# Side-chain replacements in an antibody Fv modelled against EII23_01380

The target is the bacterial putative regulatory protein EII23_01380, or possibly one domain of it: MARERVINIGFGNFVLAGRIVGMVSSASLPMKRLREDARAAGRLIDATQGRKTRSILITDSNHVILSAIQPETLSQRFAQEESS

The starting antibody Fv is: VH: EVQLVQSGAEVKKPGSSVKVSCKASGGTFSDYSFSWVRQAPGQGLEWMGVIILFVDFTNYAQKFQGRVTITADESTSTAYMELSSLRSEDTAVYYCARRSVDEGGGLALAYWGQGTLVTVSS VL: NFMLTQPHSVSESPGKTVTISCTRSSGSIGRRYVQWYQQRPGSAPTTVIYDDSKRASGVPDRFSGSIDSSSNSASLTISGLKTEDEADYYCQSKDLIKMSWVFGGGTKLTVL

Modelled complex:
């Protein structure tokens, strides 16, 4: 029996840790174009509740998930999940 | 059906660079990631890095950070891997590979190119 | 960082069953979604097992994958061995911190 490992990405939203293929700071990406392109492709999941996007998670289904949680904080949550 | 066709074998001198191409056919080029995996003669598989096309994001194995550059050209449906400052231990077969987006492939690299032998000799 | 350790080689007779282990050095192997690849000489690898235990399309049901949390290992089991199963087998898992793919060292299966 495999139990799913989840990471809290804010506002009661969670992702399956094993399905995330990348995580980047929003500061390293052109966010206006990224958001427009991902939404047009139906691949955008906005979990920010309208707050400033801090982190971007990339899934194995090529979805783009936006989070208001700092990338350092999410990185720590991934590290905690890896060690447990 | 997705097919990945790589550029031909190359012989390189130490200190030079090599750029291997991987042309994709079938499917939508921008919807996929491309991974590069190498295999030295008689050795195992070694992951080098990935490009995620729809966000133009790359991630490299620590061992290759600073020497490898993975890029893509959507207009030609081609991914590239460039490895600089070549050494004899970089002699290997270099593969490009992709995950299946659909059809239950999960995180597996479902599609592989035929491999490109790069020989680094003085 | 973690490593995936496989035996260097295994051998078994046609018709018998072989199990190839893949042990993770640190951190739990559970829910890391282990893949298994088969590579015949001169060819690119092909997927046989994904997501711990799911067979890739076209792979016979005599191939199975499993996870043993107590030994922190994954296993590829091949029953009813055929000479065509002679190949190198690699396990692979993801590093959740670095978001990178880690391959095991590989196992040469000989069918005697």

Numbering runs sequentially along each chain and follows no antibody scheme. All structures are computer models, and all binding effects are predicted from them rather than measured.

The site centres on hydrophobic target strands bearing Val21, Val24, Ile58 and Val64. The heavy chain meets these and the Asp60–Asn62 loop. The light chain covers the target's N-terminus, the stretch around Arg19, and a helix carrying Glu81 and Glu82.

## Light-chain Tyr33→Asp and Leu96→Ile

Light-chain Tyr33 hydrogen-bonds to target Glu4 and rests against Gly18 and Arg19, while light-chain Leu96 contacts target Ala17 and Glu82. The double replacement scores below the parent sequence, meaning the best design so far. No reliable pose emerges; lost aromatic packing or altered branching could be responsible.

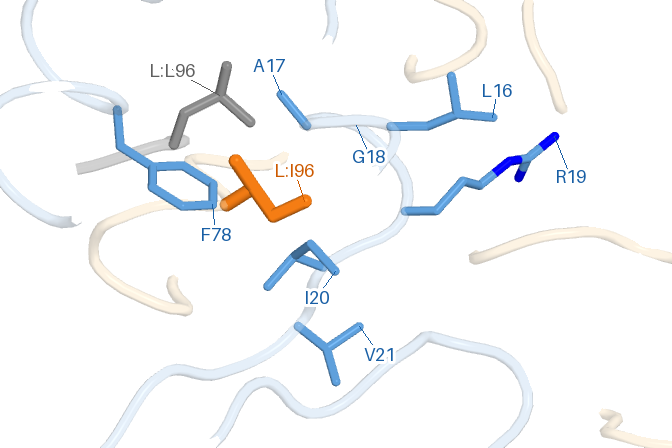
Light-chain Leu96→Ile overlaid on the parent pose, with the old side chain gray, the new one orange, and target Leu16 to Val21 and Phe78 blue. Here and below, any dashes link polar atoms that lie close in one sampled model; the text follows the consensus of the predictions, so the two can differ.

## Heavy-chain Phe57→Tyr and light-chain Arg32→Ile

Heavy-chain Phe57 lies against target Gly22 and Val24. Light-chain Arg32, although close to the positive target Arg5, forms a salt bridge with Glu82 and hydrogen-bonds to the Glu81 and Glu82 backbone. Predicted affinity falls. The variant cannot be placed with confidence, but isoleucine can supply none of those polar bonds.

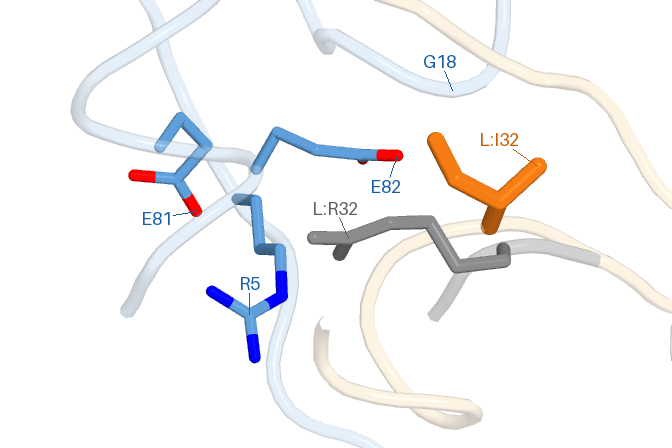
Light-chain Arg32→Ile overlaid on the parent pose, near target Arg5, Glu81 and Glu82.

## Light-chain Arg32→Phe

This round changes only the arginine that engages target Glu81 and Glu82. The predicted effect is negative, and the pose is uncertain. Pairing with the acidic helix probably outweighs any repulsion from target Arg5.

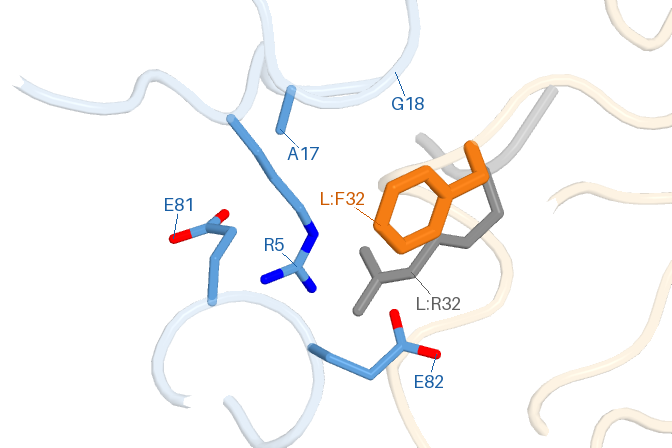
Light-chain Arg32→Phe overlaid on the parent pose, near target Arg5, Glu81 and Glu82.

## Heavy-chain Phe54→Tyr

Heavy-chain Phe54, in CDR-H2, sits against target Val64. Adding a hydroxyl is predicted to impair binding. Without a dependable pose the reason is tentative, but burying a polar group on this hydrophobic patch may be costly.

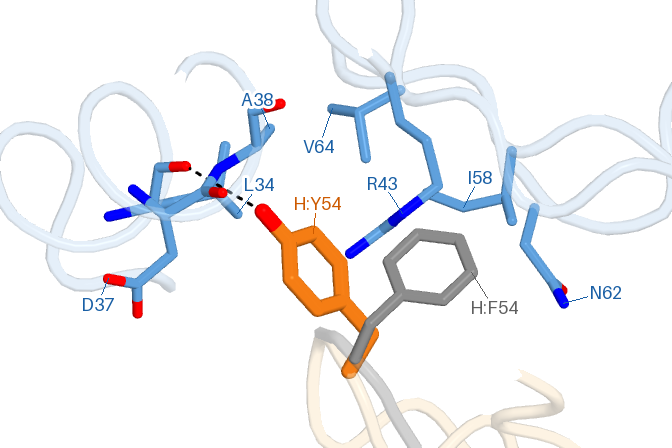
Heavy-chain Phe54→Tyr among target Leu34, Asp37, Ala38 and Val64.

## Heavy-chain Phe54→Asn and light-chain Lys94→Ser

The same ring over target Val64 is replaced along with light-chain Lys94, which hydrogen-bonds to the target backbone at Ala17 and Ile20. The variant scores below the parent sequence and has no well-defined pose. Asparagine offers little hydrophobic surface and serine lacks lysine's reach, so either could contribute.

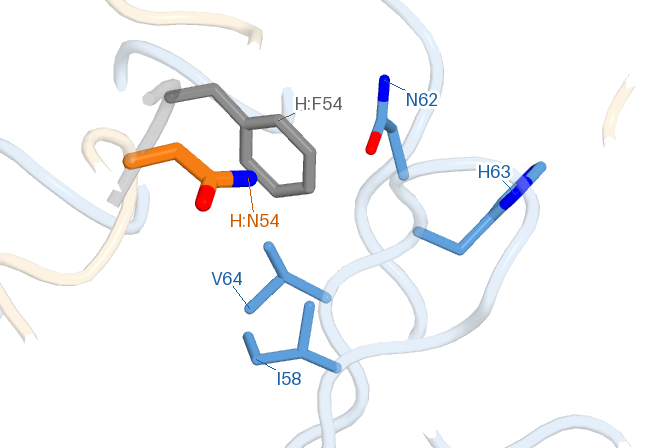
Heavy-chain Phe54→Asn beside target Ile58, Asn62, His63 and Val64.

## Heavy-chain Tyr32→Asn and Gly105→Met, light-chain Ile97→Ser

Heavy-chain Tyr32 grazes target Asn62, heavy-chain Gly105 makes no lasting contact, and light-chain Ile97 leans on target Ala79 and Glu82. Predicted affinity rises sharply, and all three replacements enter the parent sequence.

Light-chain Ser97 keeps the Ala79 contact, while the new heavy-chain residues remain peripheral. Elsewhere, light-chain Arg32 gains a salt bridge to target Glu81, and light-chain Arg31 a hydrogen bond to target Ser84. A small polar residue may suit the acidic helix better than isoleucine, although no single replacement can be credited.

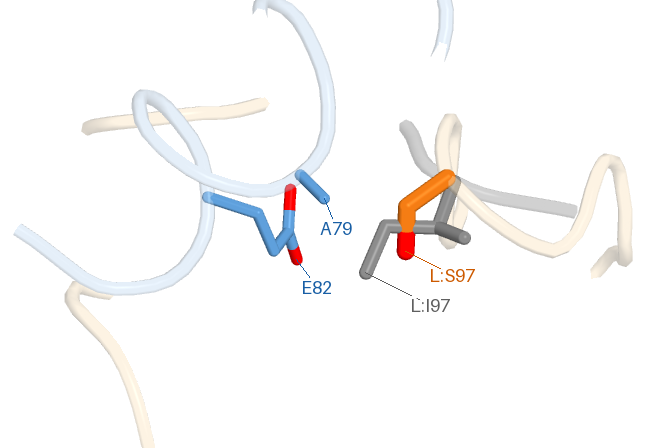
Light-chain Ile97→Ser beside target Ala79 and Glu82.

## Heavy-chain Ile52→Val, light-chain Gly30→Trp and Leu96→Phe

Heavy-chain Ile52 touches target Ile58, light-chain Gly30 skims target Ala2 and Arg3, and light-chain Leu96 now nestles among target Ala17, Ile20 and Phe78. The predicted effect is strongly negative. No trustworthy pose results, so crowding by the two added aromatics is only a possibility.

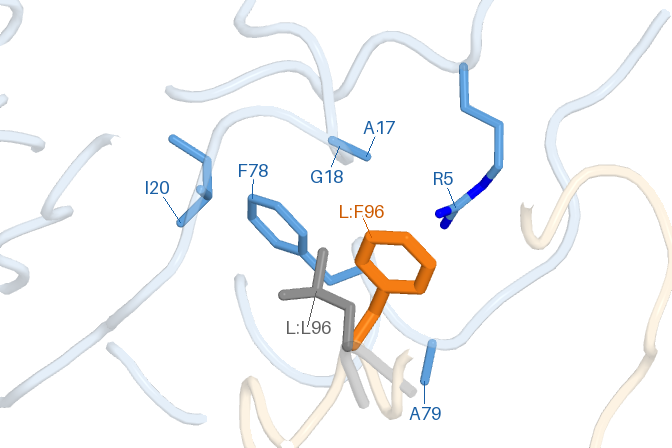
Light-chain Leu96→Phe among target Ala17, Ile20 and Phe78.

## Heavy-chain Asn32→Tyr and Leu107→Asn, light-chain Arg32→Asn

Heavy-chain Asn32 brushes target Asn62, heavy-chain Leu107 covers target Val21 and Asp60, and light-chain Arg32 pairs with target Glu81 and Glu82. This combination scores far below the parent sequence. Its placement is unresolved, but it plausibly suffers from surrendering both salt bridges and hydrophobic contact.

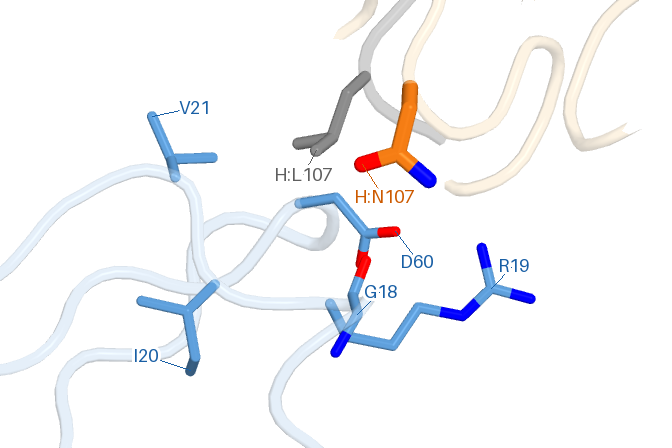
Heavy-chain Leu107→Asn overlaid on the parent pose, near target Val21 and Asp60.

## Heavy-chain Arg99→Asn and Leu107→Ile, light-chain Asp51→Leu

Heavy-chain Arg99 and Leu107 both contact target Val21 and Asp60, and the arginine hydrogen-bonds to Asn62 and the Asp60 backbone. Light-chain Asp51 forms a salt bridge with target Arg19. Together the replacements are predicted to impair binding. Heavy-chain Asn99 loses steady contact, and the other two new residues only graze the target. Any of these losses could explain the decline.

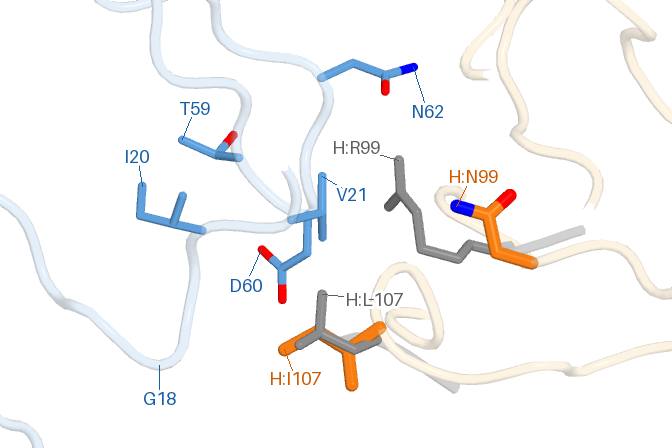
Heavy-chain Leu107→Ile and Arg99→Asn near target Val21, Asp60 and Asn62.

## Heavy-chain Asp31→Ser, light-chain Asp51→Leu and Asp95→Glu

Heavy-chain Asp31 and light-chain Asp51 pair with target Arg43 and Arg19 respectively, whereas light-chain Asp95 faces the like charge of target Glu82. Predicted affinity falls. Heavy-chain Ser31 retains a backbone hydrogen bond to target Asn62, and light-chain Leu51 rests on Arg19. Both salt bridges are gone, which is the likely cost, and light-chain Glu95 leaves the repulsion in place.

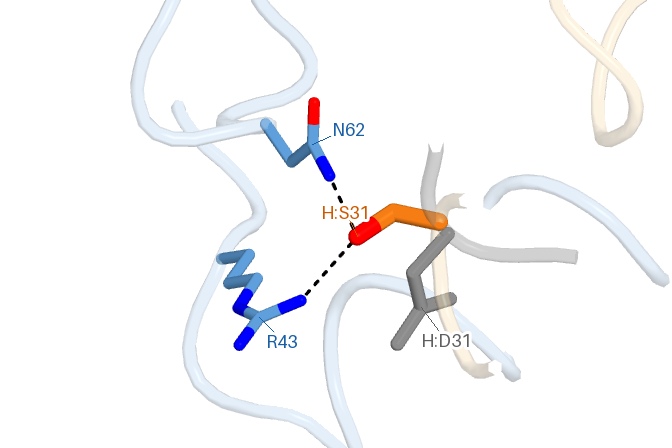
Heavy-chain Asp31→Ser beside target Arg43 and Asn62.

## Light-chain Asp95→Arg

This replacement reverses the charge of the CDR-L3 aspartate near target Glu82. It is predicted to improve binding and is carried forward. The arginine hardly contacts Glu82, which suggests relief of repulsion more than a new ion pair. Light-chain Ser28 also gains hydrogen bonds to target Arg5 and Ser84.

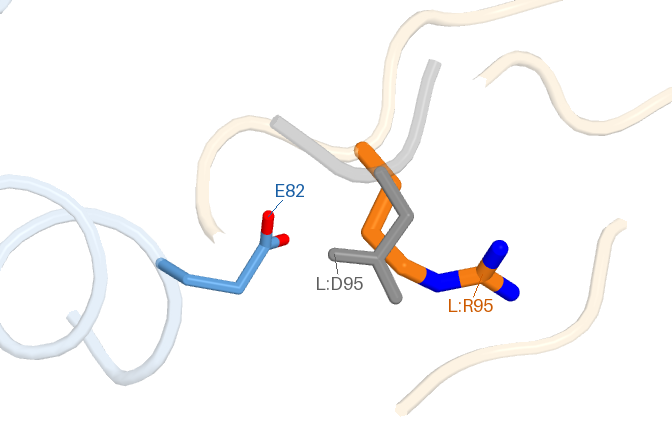
Light-chain Asp95→Arg beside target Glu82.

## Light-chain Ser28→Asn and Arg95→Ser

Light-chain Ser28 bonds to target Arg5 and the Ser84 backbone, while light-chain Arg95 lies at the fringe of target Glu82. The pair scores above the parent sequence, and both replacements are kept.

Light-chain Ser95 hydrogen-bonds to Glu82, and light-chain Asn28 makes a backbone-to-backbone bond with that glutamate while touching Ser84. Heavy-chain Phe54 also shifts onto target Leu34, Asp37 and Ala38. Position 95 apparently needs no positive charge, though the two contributions cannot be separated.

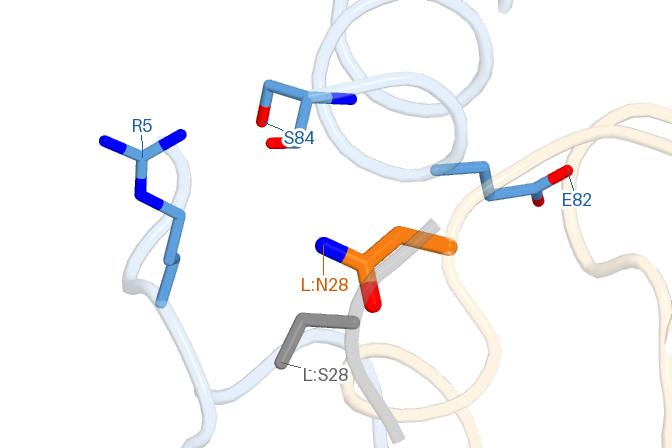
Light-chain Ser28→Asn near target Arg5, Glu82 and Ser84.

## Light-chain Gly27→Ala and Asp51→Tyr

Light-chain Gly27 lightly touches target Glu82 and Ser83, and light-chain Asp51 holds its salt bridge to target Arg19. The predicted effect is negative. The tyrosine hydrogen-bonds to target Arg19 and Asp60, but the charge pair disappears, and light-chain Asn28 loses its contacts with target Glu82 and Ser84. The new bonds seem not to repay these losses.

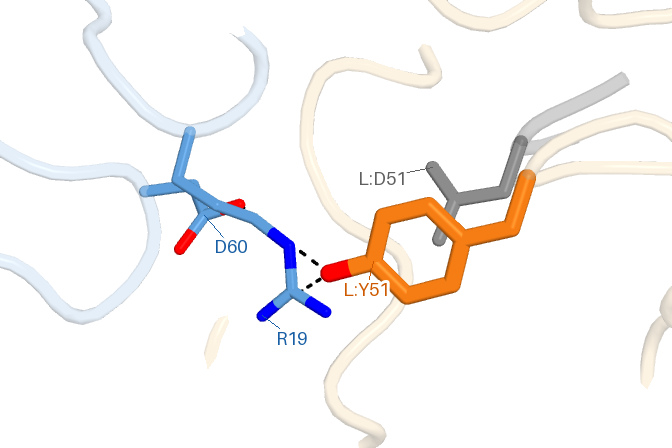
Light-chain Asp51→Tyr beside target Arg19 and Asp60.

## Heavy-chain Val101→Asn, light-chain Gly30→Tyr and Lys94→Ile

Heavy-chain Val101 contacts target Ser61, light-chain Gly30 borders target Ala2 and Arg3, and light-chain Lys94 now lies along target Val21, bonding to its backbone. Predicted affinity falls steeply. The tyrosine settles against Ala2, but the asparagine and isoleucine merely brush target Asn62 and Glu82 respectively. Loss of the lysine's bond may matter, as may bulk at position 30.

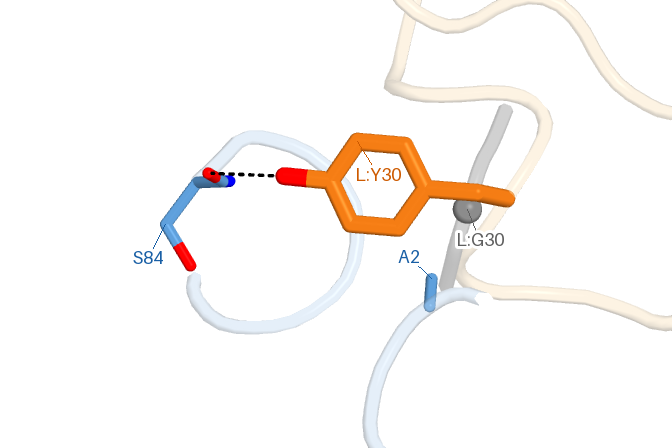
Light-chain Gly30→Tyr near target Ala2 and Ser84.

## Heavy-chain Phe57→Tyr and Arg99→Thr

Heavy-chain Phe57 rests on target Val24, while heavy-chain Arg99 engages target Val21, Asp60 and Asn62. The replacements are predicted to impair binding severely. Tyrosine preserves the Val24 contact, whereas threonine has no stable partner on the target. Losing arginine is the likelier cause, although neighbouring CDR-H2 contacts also rearrange.

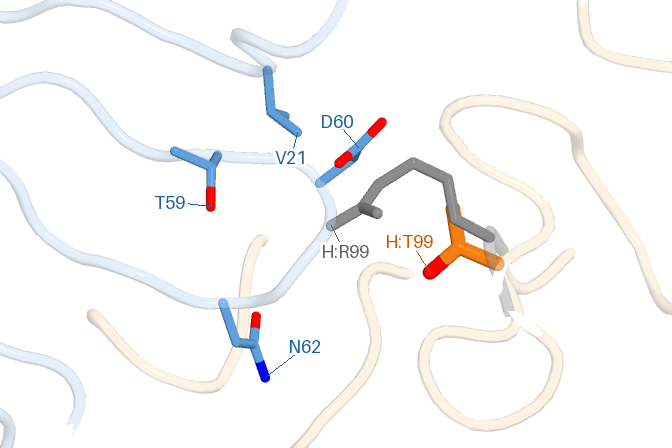
Heavy-chain Arg99→Thr near target Val21, Thr59, Asp60 and Asn62.

## The resulting design and the target's preferences

The best design carries heavy-chain Tyr32→Asn and Gly105→Met with light-chain Ser28→Asn, Asp95→Ser and Ile97→Ser. It scores far above the start, and its interface is modelled with confidence.

Its sequence is: VH: EVQLVQSGAEVKKPGSSVKVSCKASGGTFSDNSFSWVRQAPGQGLEWMGVIILFVDFTNYAQKFQGRVTITADESTSTAYMELSSLRSEDTAVYYCARRSVDEGMGLALAYWGQGTLVTVSS VL: NFMLTQPHSVSESPGKTVTISCTRSSGNIGRRYVQWYQQRPGSAPTTVIYDDSKRASGVPDRFSGSIDSSSNSASLTISGLKTEDEADYYCQSKSLSKMSWVFGGGTKLTVL

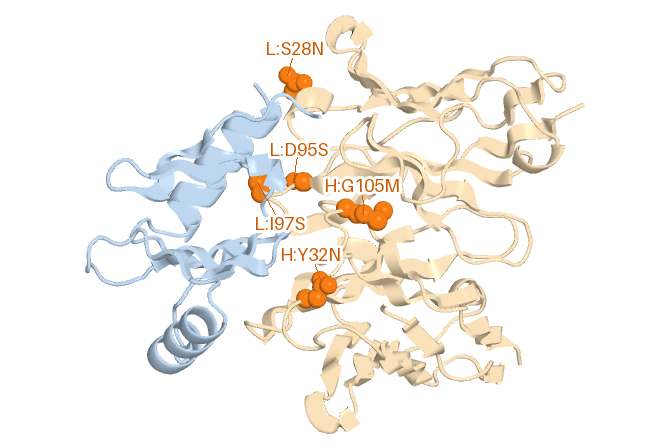
The whole final complex, with the target pale blue, the binder pale orange, and side chains that differ from the start as orange spheres.

The predictions favor hydrophobic side chains over the target's strands and adjoining helices: heavy-chain Phe54 against Leu34 and Val64, heavy-chain Val55 and Phe57 against Val24, heavy-chain Leu107 and light-chain Trp101 against Val21, and light-chain Leu96 against Ile20 and Phe78.

Around this core they favor complementary charges, with light-chain Arg32 facing target Glu81 and Glu82, light-chain Asp51 facing target Arg19, and heavy-chain Asp31 facing target Arg43. The long donors heavy-chain Arg99 and light-chain Lys94 reach the target backbone, and small polar residues at light-chain positions 95 and 97 appear to suit target Glu82.

Single replacements argue against tyrosine at heavy-chain position 54, phenylalanine at light-chain position 32 and aspartate at light-chain position 95. Less certainly, since the evidence comes from combined replacements, the predictions favor avoiding aromatics at light-chain position 30, shorter residues at heavy-chain position 99 or light-chain position 94, and the removal of side chains that form salt bridges.